# Reading a nanobody's interface with an XRE-family regulator

The surface this nanobody covers is a patch of helices and adjoining loops, where hydrophobic side chains lie beside an aspartate and exposed backbone. It belongs to a Rhodobacterales transcriptional regulator with an XRE-family helix-turn-helix domain.

Target sequence: MQLAPEKIDVHVGSKLRFIRESNGMSQTQLASTVGLTFQQIQKYEQGKNRISASKLWQFSDVLGVSPNFFFDGLTDAPVGSNERINRKVAEAAAQLHQLEKPENRRHVLELIKLLRNTELAPTAMKAE

Starting nanobody: EVQLVESGGGLVQAGGSLRLSCVASGISIENGHLAWYRQPPGNERDWVATINGDRTYYADSVKGRFTVSRDNAKNTLYLQMNSLEPEDTATYYCWDQSNNIWGQGTLVTVSS

This is the structural model for those sequences.
């Protein structure tokens, strides 16, 4: 359930390095875009300094990723039996959010409610 | 199919100006994350400028001389290059990060 803050900072730092290198930017180049020194970037990437939320947003914007990117892979396994998120379920939620027509979003949500109610019924559904 | 096609490169004297174009097809570049990179002869690709929404970012070596912009109506990304120096000689590439698509590049040669 809980991860040590230092492990989270190391993970976020490694993701920062990965996406910076994938963008072909040096530590000096990234630092200058957000008003920092390359030594500060180096410490972030090593997990030795915590990245403030505002800096994390600035990095995500410059490097073209969602802020969530920095937390991808932090936990790979589902949590306990009552609290799990399937990767396909998360992807479906993102796609639902991207539907342009509000009525289409409503239709999908109504279908989910219908199917869930059917699964909760203790009696077999009538065969019509 | 998503394609990016750069144009506008050529030979120019130091101190001169050029405007590079990157025409996108198969996608809209409106509010997208796009960037210009350059590859000097015999060297690795190097970041030049990025545009994300209305926000722009520049390498220190080009700040104040280069301007990245987009024209949504023409689905085109531009790089206006002023006060060119011989060190700006490179093949310039347009990159759409979301689709991980590169253009084929346009050569810029700055003579002294």
């Amino acid at each position: 359930m809980q991860l040590a803050p230092e492990k989270i900072d190391v993970h976020v730092g490694s993701k920062l390095r990965f996406i910076r290198e994938s963008n072909g930017m040096s530590q000096t180049q990234l630092a200058s875009t957000v008003g920092l020194t390359f030594q500060q970037i180096q410490k972030y990437e090593q997990g030795k300094n915590r990245i403030s939320a505002s800096k994390l947003w600035q990095f995500s914007d410059v490097l073209g990723v969602s802020p969530n990117f920095f937390f991808d892979g932090l936990t790979d396994a589902p949590v306990g039996s009552n609290e799990r998120i399937n990767r396909k379920v998360a992807e479906a939620a993102a796609q639902l959010h991207q539907l342009e027509k509000p009525e289409n979003r409503r239709h999908v949500l109504e279908l989910i409610k219908l199917l869930r109610n059917t699964e909760l019924a203790p009696t077999a559904m009538k065969a019509e | 199919e998503v394609q990016l096609v750069e144009s506008g490169g050529g030979l120019v004297q130091a101190g001169g100006s050029l405007r590079l174009s990157c025409v996108a097809s198969g996608i809209s570049i409106e509010n997208g994350h796009l960037a210009w990179y350059r590859q000097p002869p015999g060297n690795e690709r190097d970041w030049v400028a990025t545009i994300n929404g209305d926000r722009t970012y520049y390498a220190d070596s080009v700040k104040g001389r280069f301007t990245v912009s987009r024209d949504n109506a023409k689905n085109t990304l531009y790089l206006q290059m002023n006060s060119l120096e011989p060190e700006d000689t490179a093949t310039y590439y347009c990159w759409d990060q979301s689709n991980n698509i590169w253009g084929q590049g346009t050569l810029v040669t700055v003579s002294s």

Residues are numbered sequentially along each chain, without an antibody numbering scheme. In the starting model, binder Asn52, Arg55 and Tyr57, all in the CDR2 loop, gather around target Asp61. Binder His33 in CDR1 and Gln97 in CDR3 meet the target between Val62 and Gly64, while framework residues and Trp95 cover target Asn23, Met25, Gln29 and Thr33.

All structures and binding effects here are computed estimates that only experiments could confirm. Each variant is compared with the parent sequence, the best design up to that point.

## 1. What does N52Y/Y57F do in CDR2?

Predicted binding is greatly reduced. In the parent sequence, binder Asn52 hydrogen-bonds to the side chain and backbone of target Asp61, and binder Tyr57 bonds to the same aspartate. The variant replaces a small amide with a large ring and removes the Tyr57 hydroxyl, and it cannot be placed reliably on the target. Either mutation could be responsible.

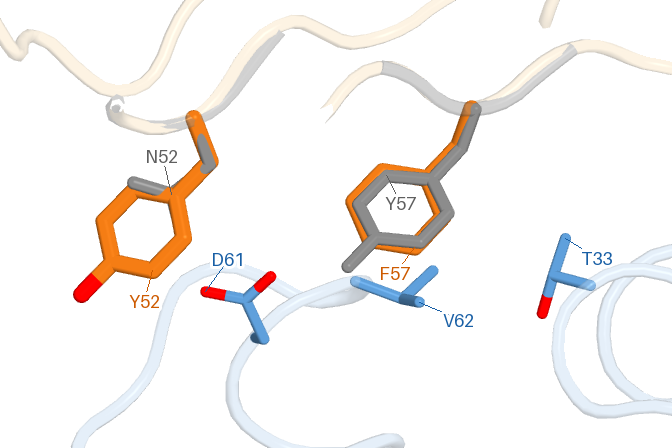
N52Y/Y57F laid onto the parent's pose near target Thr33, Asp61 and Val62, with old side chains gray, new ones orange and target residues blue. Each close-up shows one of several predicted models, with close polar atoms joined by dashes; the text follows the consensus of the predictions, so the two can differ.

## 2. How does E30D/Q97L fare?

The modelled interaction gets stronger, and this variant becomes the parent sequence. Binder position 30, in CDR1, has no lasting target contact with either acid. In CDR3, Gln97 hydrogen-bonds to the backbone of target Leu63 and rests against Gly64, whereas leucine only grazes those residues and Asn23. These contacts do not explain the gain, and neither mutation can be credited alone.

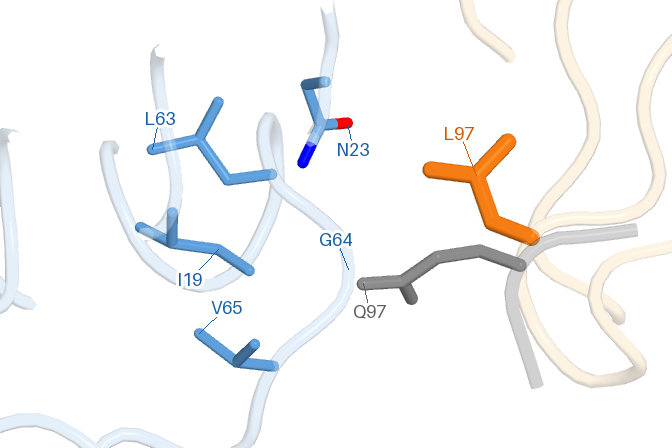
Q97L beside target Asn23, Leu63 and Gly64.

## 3. What happens with N52K/R55I?

The pair is predicted to be strongly deleterious. Binder Arg55 forms a salt bridge with target Asp61 and lies against target Trp57. Isoleucine has no charge to offer, and although lysine brings one to position 52, it is longer than asparagine and lacks its amide. No dependable binding mode emerges, suggesting that a nearby positive charge cannot stand in for the original arrangement.

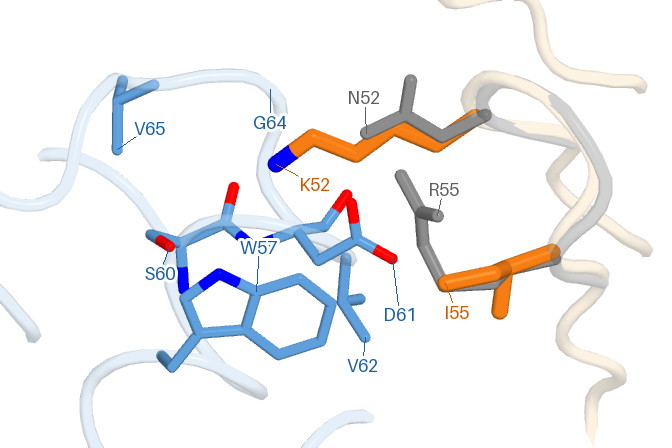
N52K/R55I superimposed on the parent's pose near target Trp57, Asp61 and Val62.

## 4. What is the effect of Y57G?

Predicted binding is sharply reduced. Binder Tyr57 sits against target Thr33, Asp61 and Val62 while hydrogen-bonding to Asp61. Glycine removes both ring and hydroxyl, and the nanobody's placement becomes uncertain. The missing side chain is the likeliest cause, though added backbone flexibility may contribute.

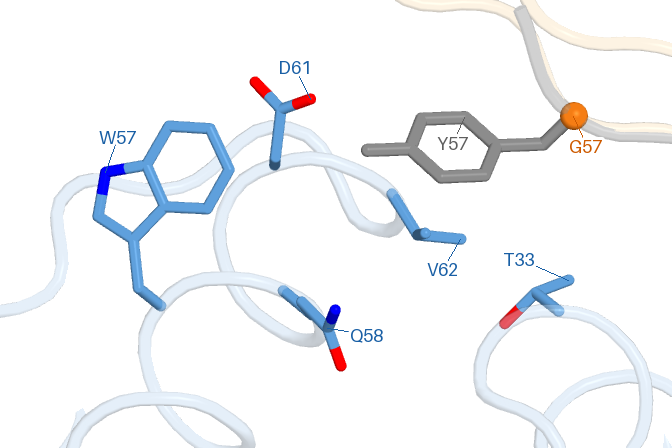
Y57G laid onto the parent's pose, facing target Thr33, Asp61 and Val62.

## 5. What does L97R do in CDR3?

Predicted binding is greatly improved, so the parent sequence now carries Asp30 and Arg97. Where leucine only brushes the target, arginine hydrogen-bonds to the Leu63 backbone and lies against Gly64 and Ile19. Arginine combines a long, partly nonpolar stem with a tip rich in hydrogen-bond donors, which plausibly suits a site with exposed backbone beside a hydrophobic residue. No salt bridge is seen, so reach and hydrogen bonding may matter more than charge.

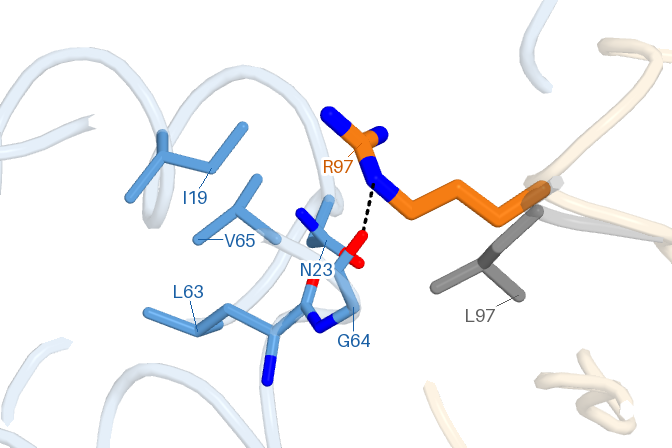
L97R near target Ile19, Leu63 and Gly64, with the old binder laid onto the new pose.

## 6. What does N52Y do alone?

The modelled interaction gets much weaker. Binder Asn52 is close enough to target Asp61 to bond with both its backbone and its side chain, and a tyrosine ring probably cannot reproduce that geometry. The variant finds no convincing position on the target, even with binder Tyr57 intact.

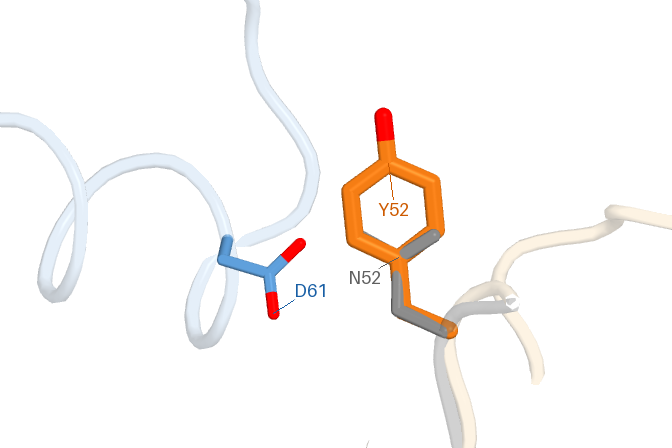
N52Y overlaid on the parent's pose next to target Asp61.

## 7. How does R55I fare alone?

It is predicted to be highly deleterious. Short, branched isoleucine cannot form the salt bridge to target Asp61 and may not reach target Trp57. The model yields no reliable complex although binder Asn52 is retained, which suggests that Arg55 makes an important contribution of its own.

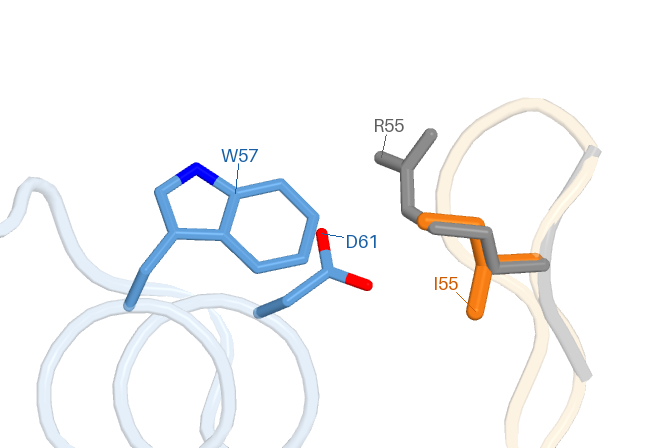
R55I placed on the parent's pose beside target Trp57 and Asp61.

## 8. What follows from N100Q?

Predicted binding is reduced. The mutation lengthens a CDR3 side chain by one methylene group, and neither amide keeps a persistent contact with the target. The nanobody does shift its pose, so an indirect effect on loop shape is possible, but direct contacts give no explanation.

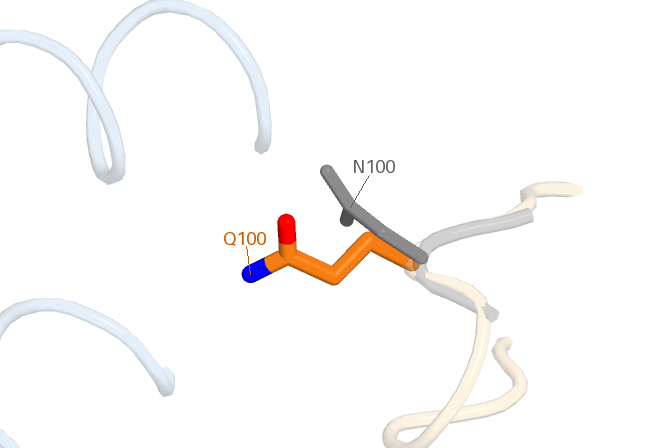
N100Q with the old binder laid onto the new pose and no target residue near enough to draw.

## 9. What happens with N52T/R55F?

The modelled interaction gets far weaker, and the binding mode is left unresolved. Threonine remains polar, but it is shorter than asparagine and may miss the bonds to target Asp61. Phenylalanine could in principle stack on target Trp57, yet it cannot replace the salt bridge. The share due to each mutation is unknown.

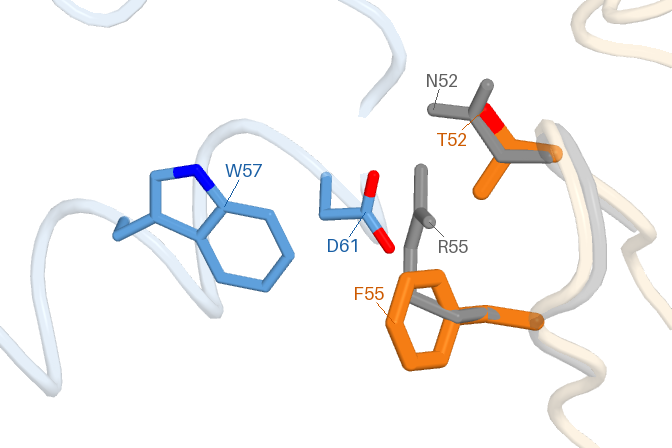
N52T/R55F laid onto the parent's pose near target Trp57 and Asp61.

## 10. What is the effect of R55E?

This charge reversal is predicted to be strongly deleterious. In the parent's pose, glutamate would put a carboxylate near target Asp61, probably turning attraction into repulsion, and the variant has no well-defined placement. Together with R55I, this points to a preference for arginine's positive charge and length at binder position 55.

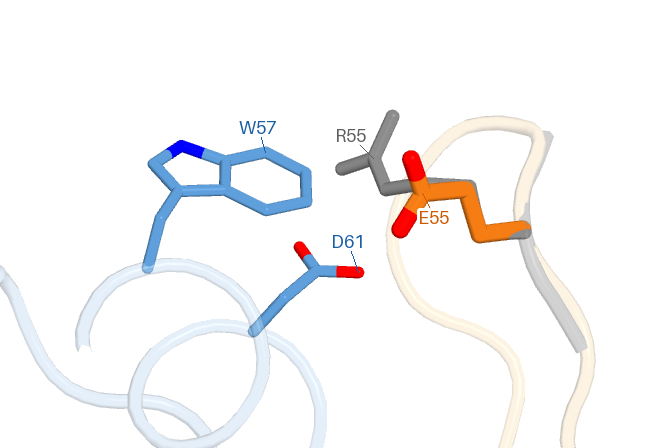
R55E superimposed on the parent's pose by target Trp57 and Asp61.

## 11. How does R97F fare?

With phenylalanine here, predicted binding is greatly reduced. A hydrophobic ring might seem a fair partner for target Ile19, but it cannot donate the hydrogen bond that binder Arg97 gives to the target Leu63 backbone. It is also less able to bend along the surface, and either difference may explain why no trustworthy pose results.

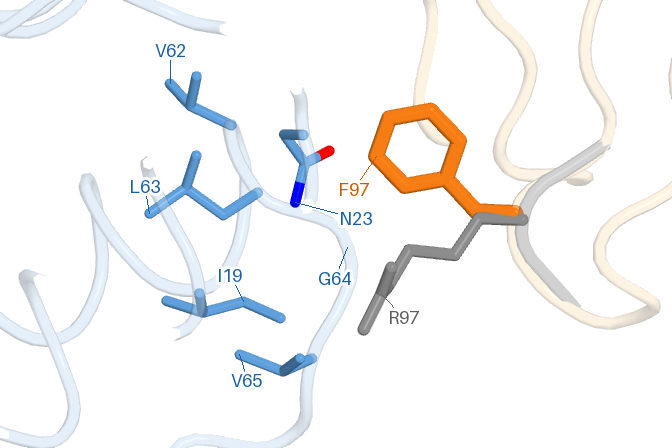
R97F overlaid on the parent's pose near target Ile19, Leu63 and Gly64.

## 12. What does N52S/Y57F do?

Together these mutations are predicted to be very deleterious. Serine has less reach than binder Asn52, and phenylalanine keeps the ring of binder Tyr57 without its hydroxyl, so both threaten hydrogen bonds to target Asp61. The complex cannot be modelled with confidence. Neither mutation adds bulk, which makes lost bonding a likelier cause than crowding, though their effects are not separated.

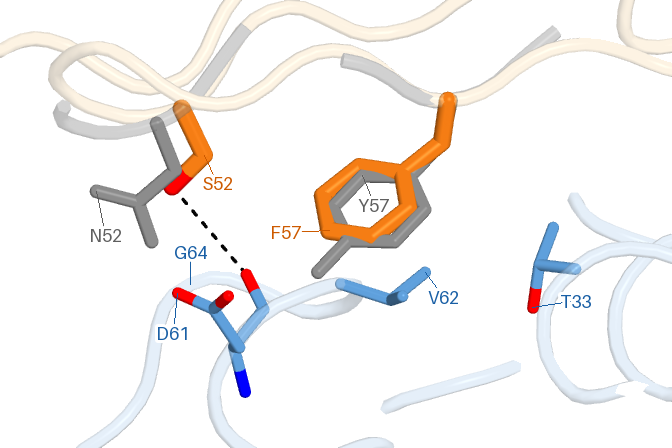
N52S/Y57F with target Thr33, Asp61, Val62 and Gly64.

## 13. What follows from R97F/N99A?

The modelled interaction gets much weaker, with no settled binding mode. The variant gives up binder Arg97 and its backbone hydrogen bond, while binder Asn99 has no stable target contact to lose. R97F alone already causes a large predicted loss. N99A does not rescue it, and its own effect remains unknown.

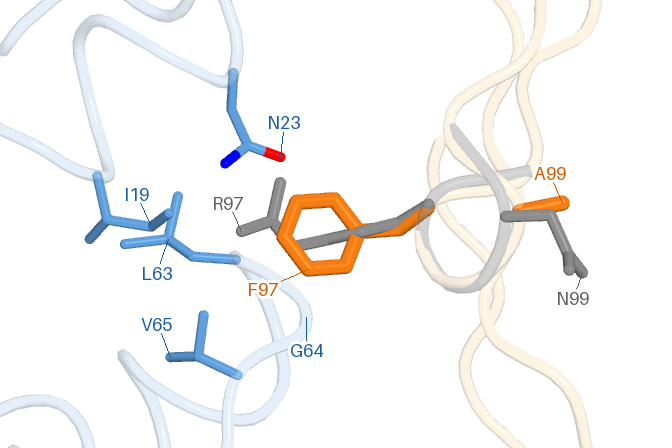
R97F/N99A placed on the parent's pose near target Ile19, Leu63 and Gly64.

## 14. What happens when R97Q restores the starting residue?

Predicted binding is greatly reduced. Binder Gln97 still hydrogen-bonds to the backbone of target Leu63 and rests on Gly64, but the contact with Ile19 disappears. The backbone bond alone therefore seems insufficient to explain arginine's advantage. Its reach to target Ile19 is the visible difference, although its charge could also contribute.

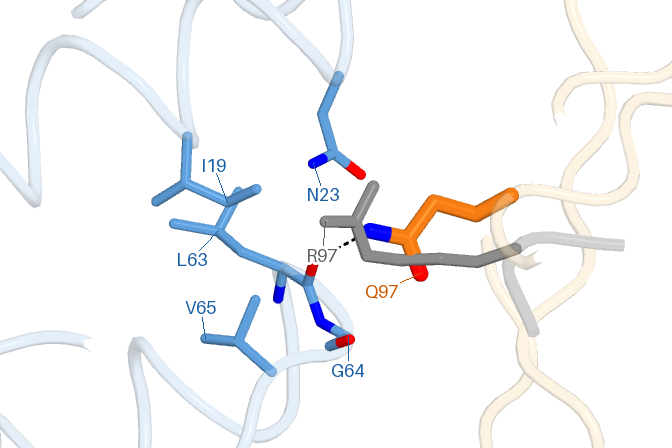
R97Q beside target Ile19, Leu63 and Gly64.

## 15. How does Y57H/W95F fare?

The combination is predicted to be strongly deleterious. Binder His57 keeps a hydrogen bond to target Asp61 and contact with Val62, but loses tyrosine's packing against Thr33 and Asp61. In CDR3, Trp95 leans on target Asn23, whereas Phe95 makes no consistent contact. Both smaller rings appear to cover less of the target, and either could drive the loss.

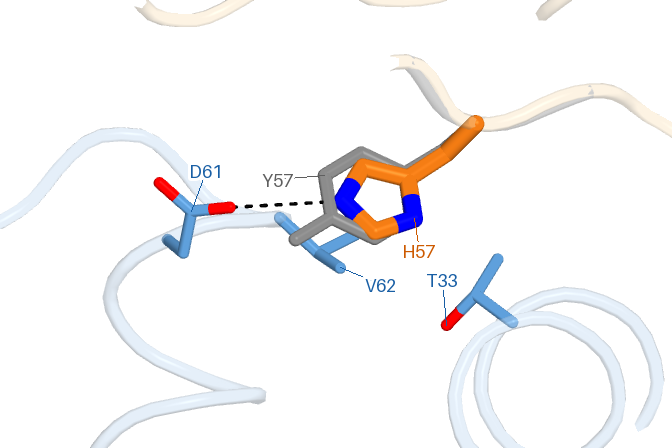
Y57H near target Thr33, Asp61 and Val62, with the old binder laid onto the new pose.

## 16. What is the effect of Y57W/R97Q?

Predicted binding is sharply reduced, and the nanobody's position is uncertain. Tryptophan is bulkier than binder Tyr57 and lacks its hydroxyl, so it may fit poorly against target Asp61. However, R97Q is costly by itself, and this variant cannot show how much tryptophan matters.

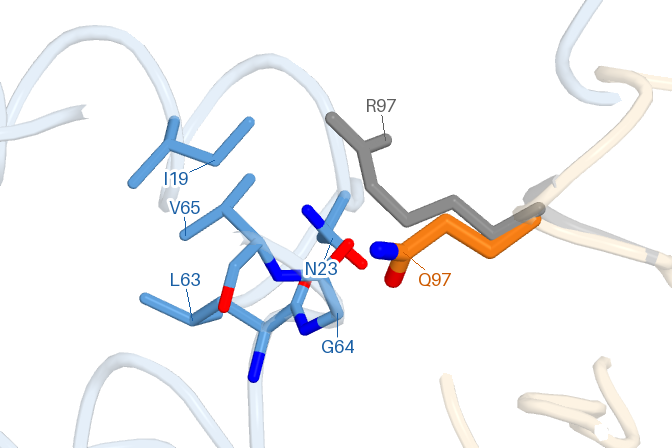
R97Q laid onto the parent's pose by target Ile19, Leu63 and Gly64.

## Which design comes out ahead?

The best design is variant 5, which differs from the start by E30D/Q97R. Its predicted binding is greatly improved over the starting nanobody, and its interface is modelled with moderate confidence. Single mutations support the value of Arg97, while Asp30 is carried along without a demonstrated role.

Final nanobody: EVQLVESGGGLVQAGGSLRLSCVASGISIDNGHLAWYRQPPGNERDWVATINGDRTYYADSVKGRFTVSRDNAKNTLYLQMNSLEPEDTATYYCWDRSNNIWGQGTLVTVSS

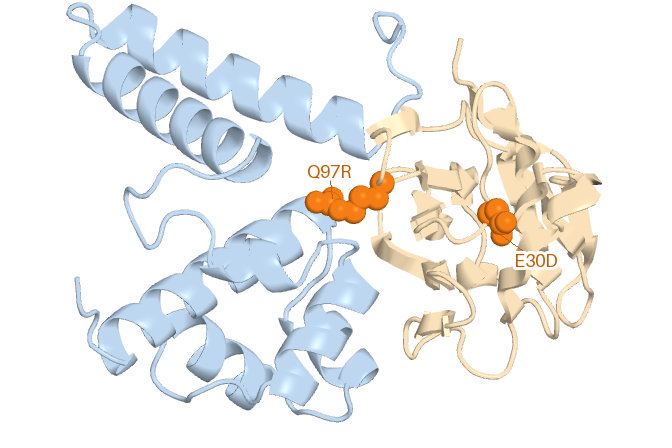
The whole final complex, with the target pale blue, the binder pale orange and the side chains changed by E30D/Q97R as orange spheres.

## What does this target want from a binder?

The predictions favor surrounding target Asp61 with complementary side chains: a compact amide at binder position 52, a salt-bridging arginine at 55, and a tyrosine at 57 that both packs and hydrogen-bonds. At binder position 97 they favor arginine over glutamine, leucine and phenylalanine, apparently because it bonds to the target Leu63 backbone while also reaching Ile19.

Other contacts complete the modelled interface. Binder His33 bonds to the backbone of target Val62 and Gly64, binder Tyr37 and Trp95 meet target Asn23, binder Asp46 bonds to target Gln29, and binder Trp47 covers target Met25, Gln29 and Thr33. None of these binder residues is mutated alone, so their individual importance is untested.

The predictions argue against a bulky ring at binder position 52, a hydrophobic or acidic replacement at 55, removal of the side chain at 57, and a shorter or aromatic residue at 97. They also counsel care with CDR3 positions that do not touch the target, since even the conservative N100Q weakens the modelled interaction.